PhnB is a bacterial protein from Pseudomonadota, and the target sequence here may represent just one domain of it. The site lay across several of its strands and the neighboring helix and loops, where methionine and valine side chains sat among many charged groups.

Target sequence: MATQVQSYLFFDGRSEEAAEFYKSALGAKVETLMRFRDAPETGPGCGPGAGNEDKVMHMEIRIGDTVVMGSDGECKGQATFQGFGLSLTVPDVAACDKALNALANGGKVVMPAAKTFFSERFGMVADKFGVTWMVLVAPK

The starting binder was a helical miniprotein of 85 residues: SFRDLLRGIAADIRREGPKLNEDEAADRIQKHMQSIIRAARENRGDADVQALFRAVIADYLAFGVQLYPREKLAGIAEIIEKNLQ

In silico complex, binder last:
């Protein structure tokens, strides 16, 4: 069994919204999504408070070849995504611009798309959840 | 029944899984996982269903998440078959 690291994002109540956003923006596929009400027994995270039963206890979102995990954690609506970013490698300039434009919807452009010394097209966006994305064309 | 649903899912994966490309396999993972979760929710009051669901989900969460979809789909069938024994 290999040692692996996986990203796990805590959306603090906005996981389902994030999943739908990434489906629309990036063509993501939600391979599984389990709500607190669906779990065979209550796991850690959102307490038994009213209105949290529909929040996401665990989800797996496939973007291209890889999976990003997420959940609503404590359901405080105060997700903080500082000090890291997700790097998305795409096949061409059109795909890069499309992803950056879609991710910027409700968010902000951090670095406008441009050619760099390492990529024909690179840009950075903070999406509406505060997740930072770097999007770049794969080297040829 | 819930057991019949699981049996059907494993059979579908064994029959159709080898024919799927990676994108189709990812779609099939979503379909099957959501079907399992929905059926367990619809049978929340059935202790035997909940115990089986717990075992399947525990095994699912324990195996690698970064598997390519075709391998992950096959793993779901193995998990189901193990827990139906």
């Amino acid at each position: 069994m290999a040692t692996q690291v996986q990203s796990y994002l805590f959306f603090d109540g906005r996981s389902e919204e994030a999943a739908e956003f990434y489906k629309s923006a990036l063509g993501a596929k939600v391979e599984t999504l389990m709500r607190f009400r669906d779990a065979p027994e209550t796991g850690p995270g959102c307490g038994p408070g009213a209105g949290n039963e529909d929040k996401v206890m665990h989800m797996e979102i496939r973007i291209g070849d890889t999976v990003v995990m997420g959940s609503d954690g404590e359901c405080k609506g105060q997700a903080t995504f500082q000090g890291f970013g997700l790097s998305l490698t795409v096949p061409d300039v059109a795909a890069c611009d499309k992803a950056l434009n879609a991710l910027a919807n409700g968010g902000k452009v951090v670095m406008p798309a441009a050619k760099t010394f390492f990529s024909e097209r690179f840009g950075m966006v903070a999406d509406k959840f505060g997740v930072t994305w770097m999007v770049l064309v794969a080297p040829k | 029944s819930f057991r019949d649903l699981l049996r059907g899912i494993a059979a579908d994966i064994r029959r159709e899984g080898p024919k799927l490309n990676e994108d189709e396999a990812a779609d099939r993972i979503q379909k099957h996982m959501q079907s399992i979760i929905r059926a367990a929710r619809e049978n929340r009051g059935d202790a035997d269903v909940q115990a089986l669901f717990r075992a399947v989900i525990a095994d699912y969460l324990a195996f690698g998440v970064q598997l390519y979809p075709r391998e992950k789909l096959a793993g779901i069938a193995e998990i189901i078959e193990k827990n139906l024994q």

All structures and binding outcomes described here were computed, not measured. Each variant added binder mutations to the working design, meaning the best one up to that point, and was compared with it.

Binding with Q30E/F63Q was predicted to hold. Binder Q30, in helix 2, had rested against target V30 and hydrogen-bonded to its backbone. Glutamate kept the packing but lost the bond, while position 63 had no consistent contact either way. A new salt bridge from binder R41 to target D38 may have offset the loss. The working design stayed the same.

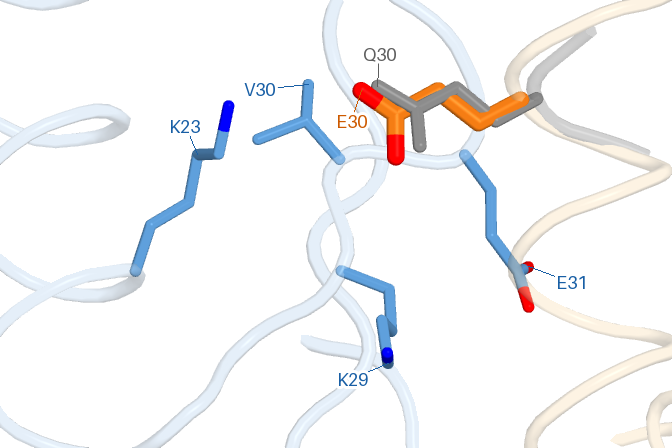
Q30E is shown near target K29, V30 and E31, with the old side chain gray, the new one orange and target residues blue. Throughout, dashed lines are the polar contacts of just the one model drawn; the text counts only contacts that most of the models share.

For D27Y/Q66T, the prediction was reduced binding. Binder D27 had formed a salt bridge with target K29, and binder Q66 had hydrogen-bonded to target Q6 and the V67 backbone. The variant could not be placed reliably, so the lost charge and threonine's shorter reach were only plausible causes. It was set aside.

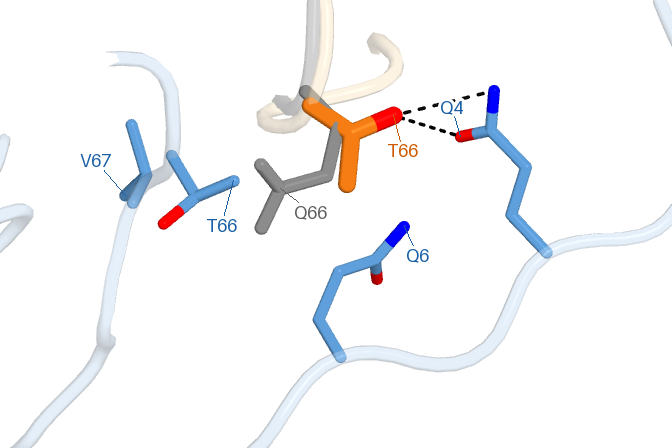
Q66T is shown with target Q4, Q6, T66 and V67.

The predicted affinity of D23S/Q30M/F63K was improved. Methionine gave up the backbone hydrogen bond but lay against both target V30 and E31, as a flexible nonpolar chain can along a strand. Binder position 23 still only grazed target K29, position 63 stayed uninvolved, and binder Y60 and L61 lost contacts. No mutation could be credited alone, and all three entered the working design.

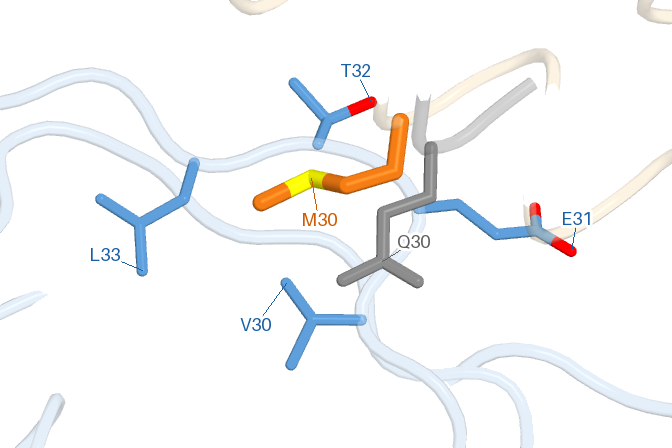
Q30M is shown with target V30, E31, T32 and L33.

Modelled binding with A26S/D48A improved. Binder A26 had simply touched target E31, and serine added a hydrogen bond with little extra bulk. Position 48 made no lasting contact. Binder S23, M33 and Q34 also gained contacts with target K29, T32 and L33, respectively, suggesting that helix 2 sat better along the strand. Both mutations were carried forward.

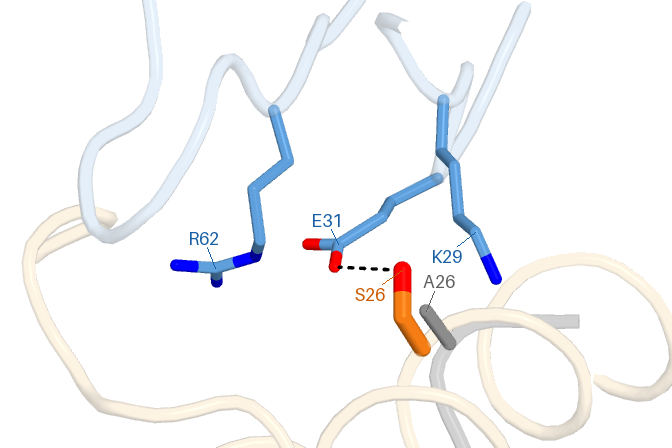
A26S is shown with target K29, E31 and R62.

The prediction for G64L/P69Y was greatly reduced binding. Binder G64 had sat in a loop at the fringe of target Q4 and Q6, and binder P69 had leaned on target R62. No trustworthy pose emerged, and the pair was dropped. Glycine and proline both shape the backbone, so bulky replacements may have distorted this region.

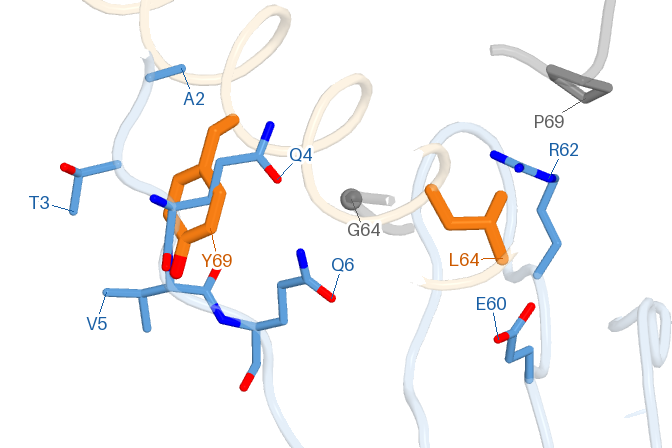
G64L and P69Y are laid onto the earlier design's pose near target Q4, Q6, E60 and R62.

Computed affinity for I37V/V65N/K72Y was severely compromised. Binder I37 had covered target M34 and D38, binder V65 had nestled among target Q6, E60, V67 and M69, and binder K72 had paired with target E31 and E60. The variant had no dependable pose and was discarded. Reduced nonpolar packing and the missing positive charge could each have contributed.

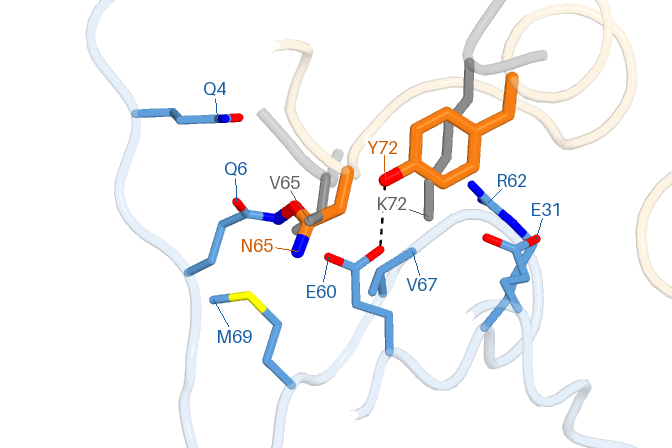
V65N and K72Y are shown with target Q6, E31, E60, V67 and M69.

Binding with Q66H/K72R was expected to stay about level. Arginine preserved both salt bridges to target E31 and E60, suggesting that either positive side chain could serve there. Histidine traded contacts with target V67 for packing against target Q4. Neither mutation was adopted.

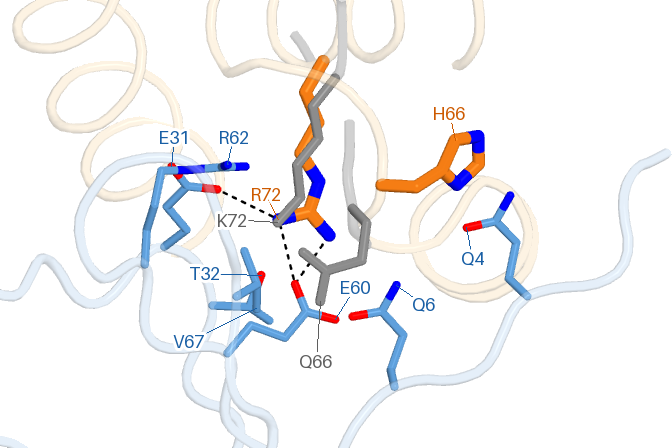
Q66H and K72R are shown with target Q4, E31, E60 and V67.

For I29A/F53M, the predicted call was much weaker binding. Binder I29 had pressed against target E31, and binder F53 against target P40. The new arrangement was uncertain, but shrinking one hydrophobic side chain and removing another's ring may have cost packing at the interface or within the binder. The working design was retained.

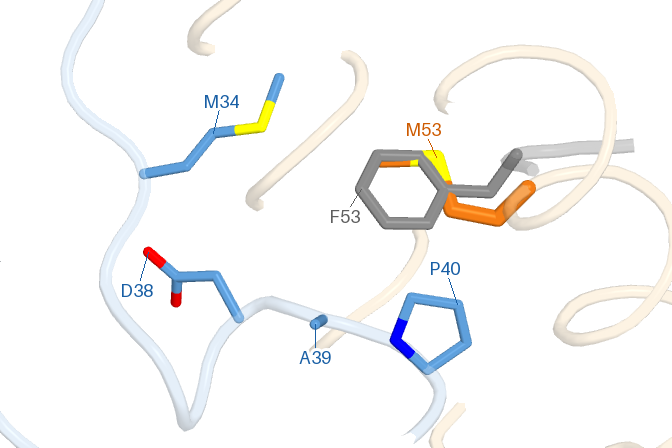
F53M is shown with target M34, D38, A39 and P40.

The modelled affinity of D27W/R44Q/V65Y was compromised. Tryptophan lost the salt bridge to target K29, whereas glutamine kept the hydrogen bond to the target R37 backbone. Tyrosine touched only Q6 of valine's four target partners, perhaps because its ring was too large for that spot. These mutations were left behind.

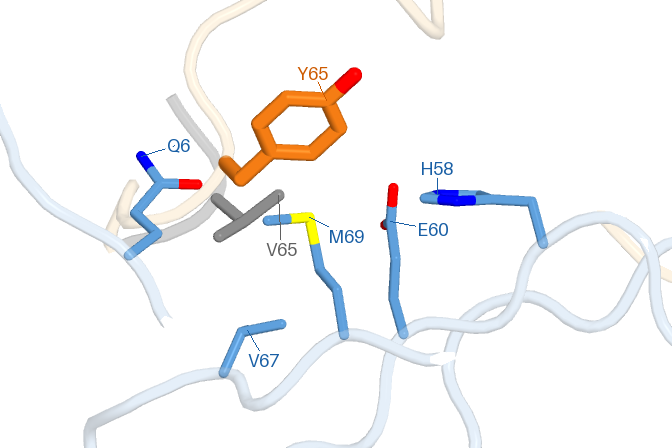
V65Y is shown with target Q6, H58, E60, V67 and M69.

Binding with N21D/S26A/I37P was predicted to worsen sharply. Position 21 stayed off the interface, and alanine lost the hydrogen bond to target E31. Proline still met target M34 and D38, but binder S23, Q34 and R44 all lost hydrogen bonds. Proline lacks the amide hydrogen that a helix relies on, so it may have disturbed helix 2. The variant was rejected.

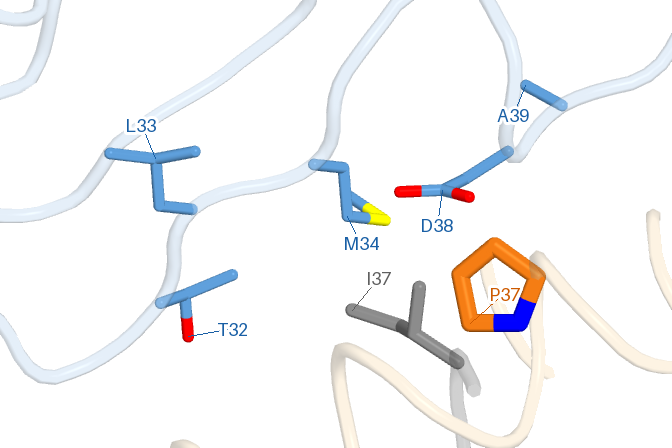
I37P is shown with target T32, L33, M34 and D38.

The computed result for D27N/I29M/R44P was a large drop in binding. Asparagine touched target K29 without a salt bridge, methionine still met target E31, and proline lost the bond to the target R37 backbone. The bridge from binder R54 to target E41 vanished too. Losing polar anchors at both ends of the site probably mattered, and nothing was kept.

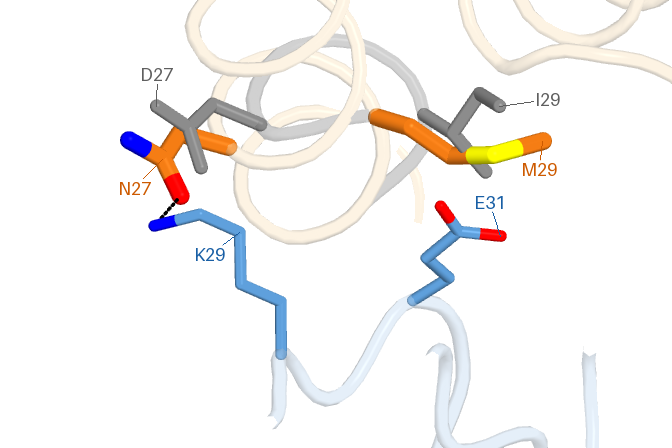
D27N and I29M are shown with target K29 and E31.

Predicted affinity for S26A/M30Q was lower. Restoring these two starting residues removed the hydrogen bond and most of their packing against target E31, while binder M33 and Q34 lost their strand contacts. This supported a role for the pair in seating helix 2, and S26 and M30 remained in the working design.

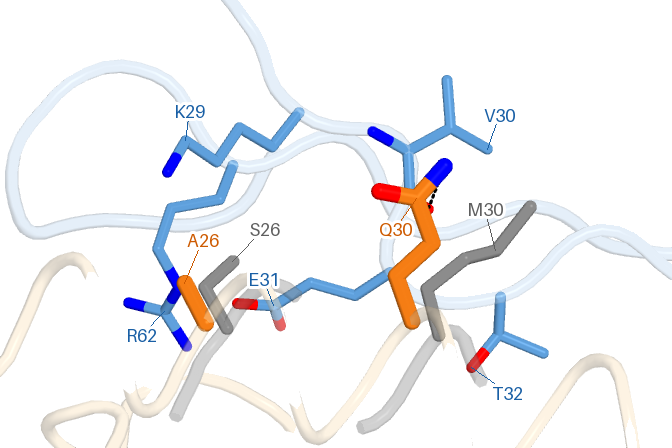
S26A and M30Q are shown with target K29, V30, E31 and T32.

Modelled binding with R41P/L61I/P69R worsened greatly. Binder R41, L61 and P69 had lain against target R37, H58 and R62, respectively. Without a credible pose, the cause remained open: proline may have broken helix 2, and arginine at position 69 may have repelled target R62. The variant went no further.

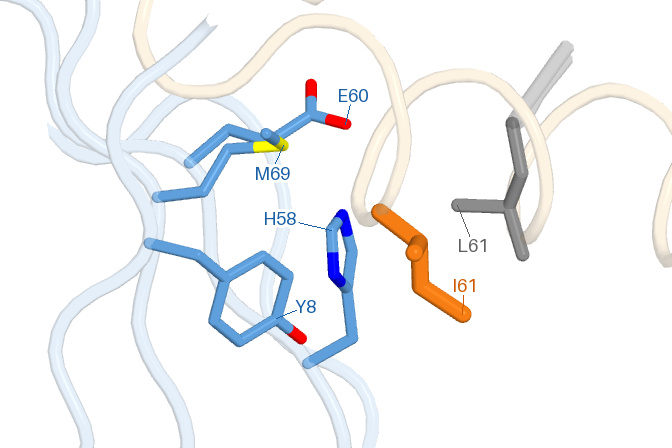
L61I is laid onto the earlier design's pose near target Y8, H58, E60 and M69.

For S26A/M30E/Y68K, the prediction was essentially unchanged binding. Binder positions 26 and 30 again let go of target E31, and lysine lost tyrosine's packing against target D65. New hydrogen bonds from binder Y60 and Q66 to target T32 and Q6 may have compensated, though the contacts did not clearly explain the tie. Serine thus appeared dispensable in this combination, but the working design did not change.

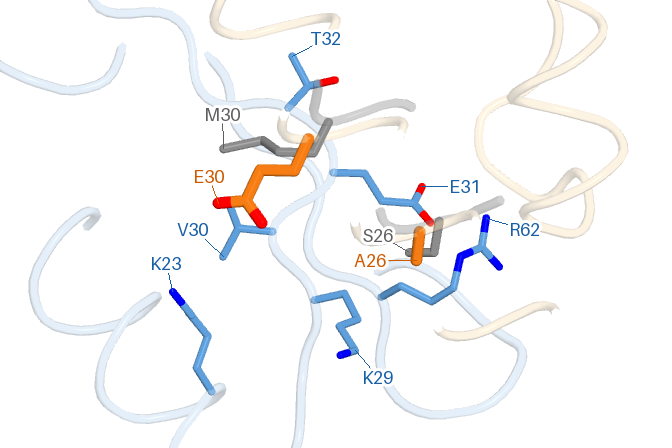
S26A and M30E are shown with target K29, V30, E31 and T32.

Expected affinity for I29L/R54D was heavily compromised. Leucine still rested on target E31, but aspartate in helix 3 lost arginine's salt bridge to target E41 and most of its contact with target P40. Placing an acid near another acid was the likelier cause, although neither mutation was tried alone. Both were dropped.

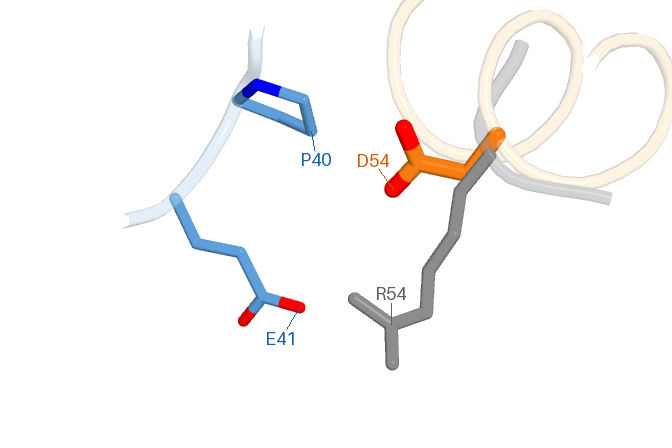
R54D is shown with target P40 and E41.

Binding with I57R/Y60H was predicted to improve. In helix 3, arginine packed against target M34 as isoleucine had, presumably through its long hydrocarbon stem. Histidine hydrogen-bonded to target E60 without tyrosine's packing against target T32 and E60. Elsewhere, binder R41 gained a salt bridge to target D38 and binder F53 reached target M34, although binder R54, L61 and V65 lost some packing. The benefit may have come from this wider resettling, and both mutations joined the working design.

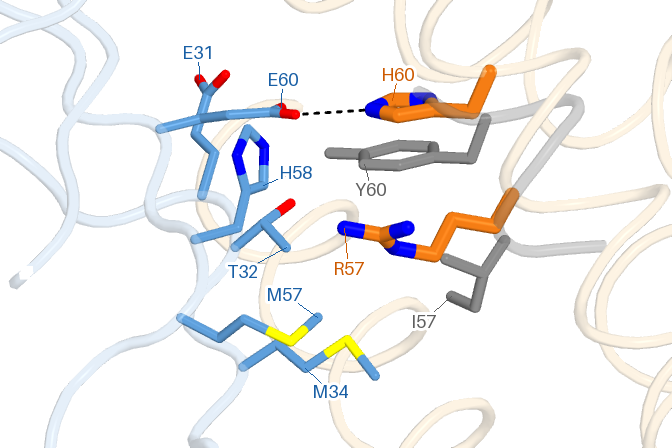
I57R and Y60H are shown with target T32, M34, H58 and E60.

That working design was the best overall, predicted to bind far better than the start. It carried D23S/A26S/Q30M/D48A/I57R/Y60H/F63K.

Final sequence: SFRDLLRGIAADIRREGPKLNESEASDRIMKHMQSIIRAARENRGDAAVQALFRAVRADHLAKGVQLYPREKLAGIAEIIEKNLQ

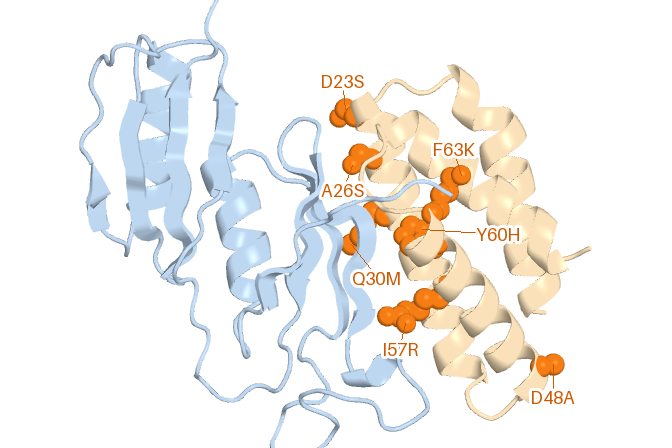
The final complex is shown with the target pale blue, the binder pale orange and side chains that differ from the start as orange spheres.

Against this target, the predictions favored a helix lying along the strand from target K29 to M34, with nonpolar side chains at binder positions 29, 30, 33 and 37 and hydrogen-bonding ones at 23, 26 and 34. Binder F53 and R57 added cover over target M34, and binder H60 supplied a polar partner for target E60. A compact hydrophobic residue at binder position 65 appeared to suit target V67 and M69.

They also favored matched charges: a binder acid at 27 for target K29, arginines at 41 and 54 for target D38 and E41, and lysine or arginine at 72 for target E31 and E60. Because mutations always came in groups, individual roles remained inferences. The changes to avoid, by these predictions, were removing or reversing those charges, putting proline in or just after helix 2, and crowding binder positions 64, 65 and 69 with bulky side chains.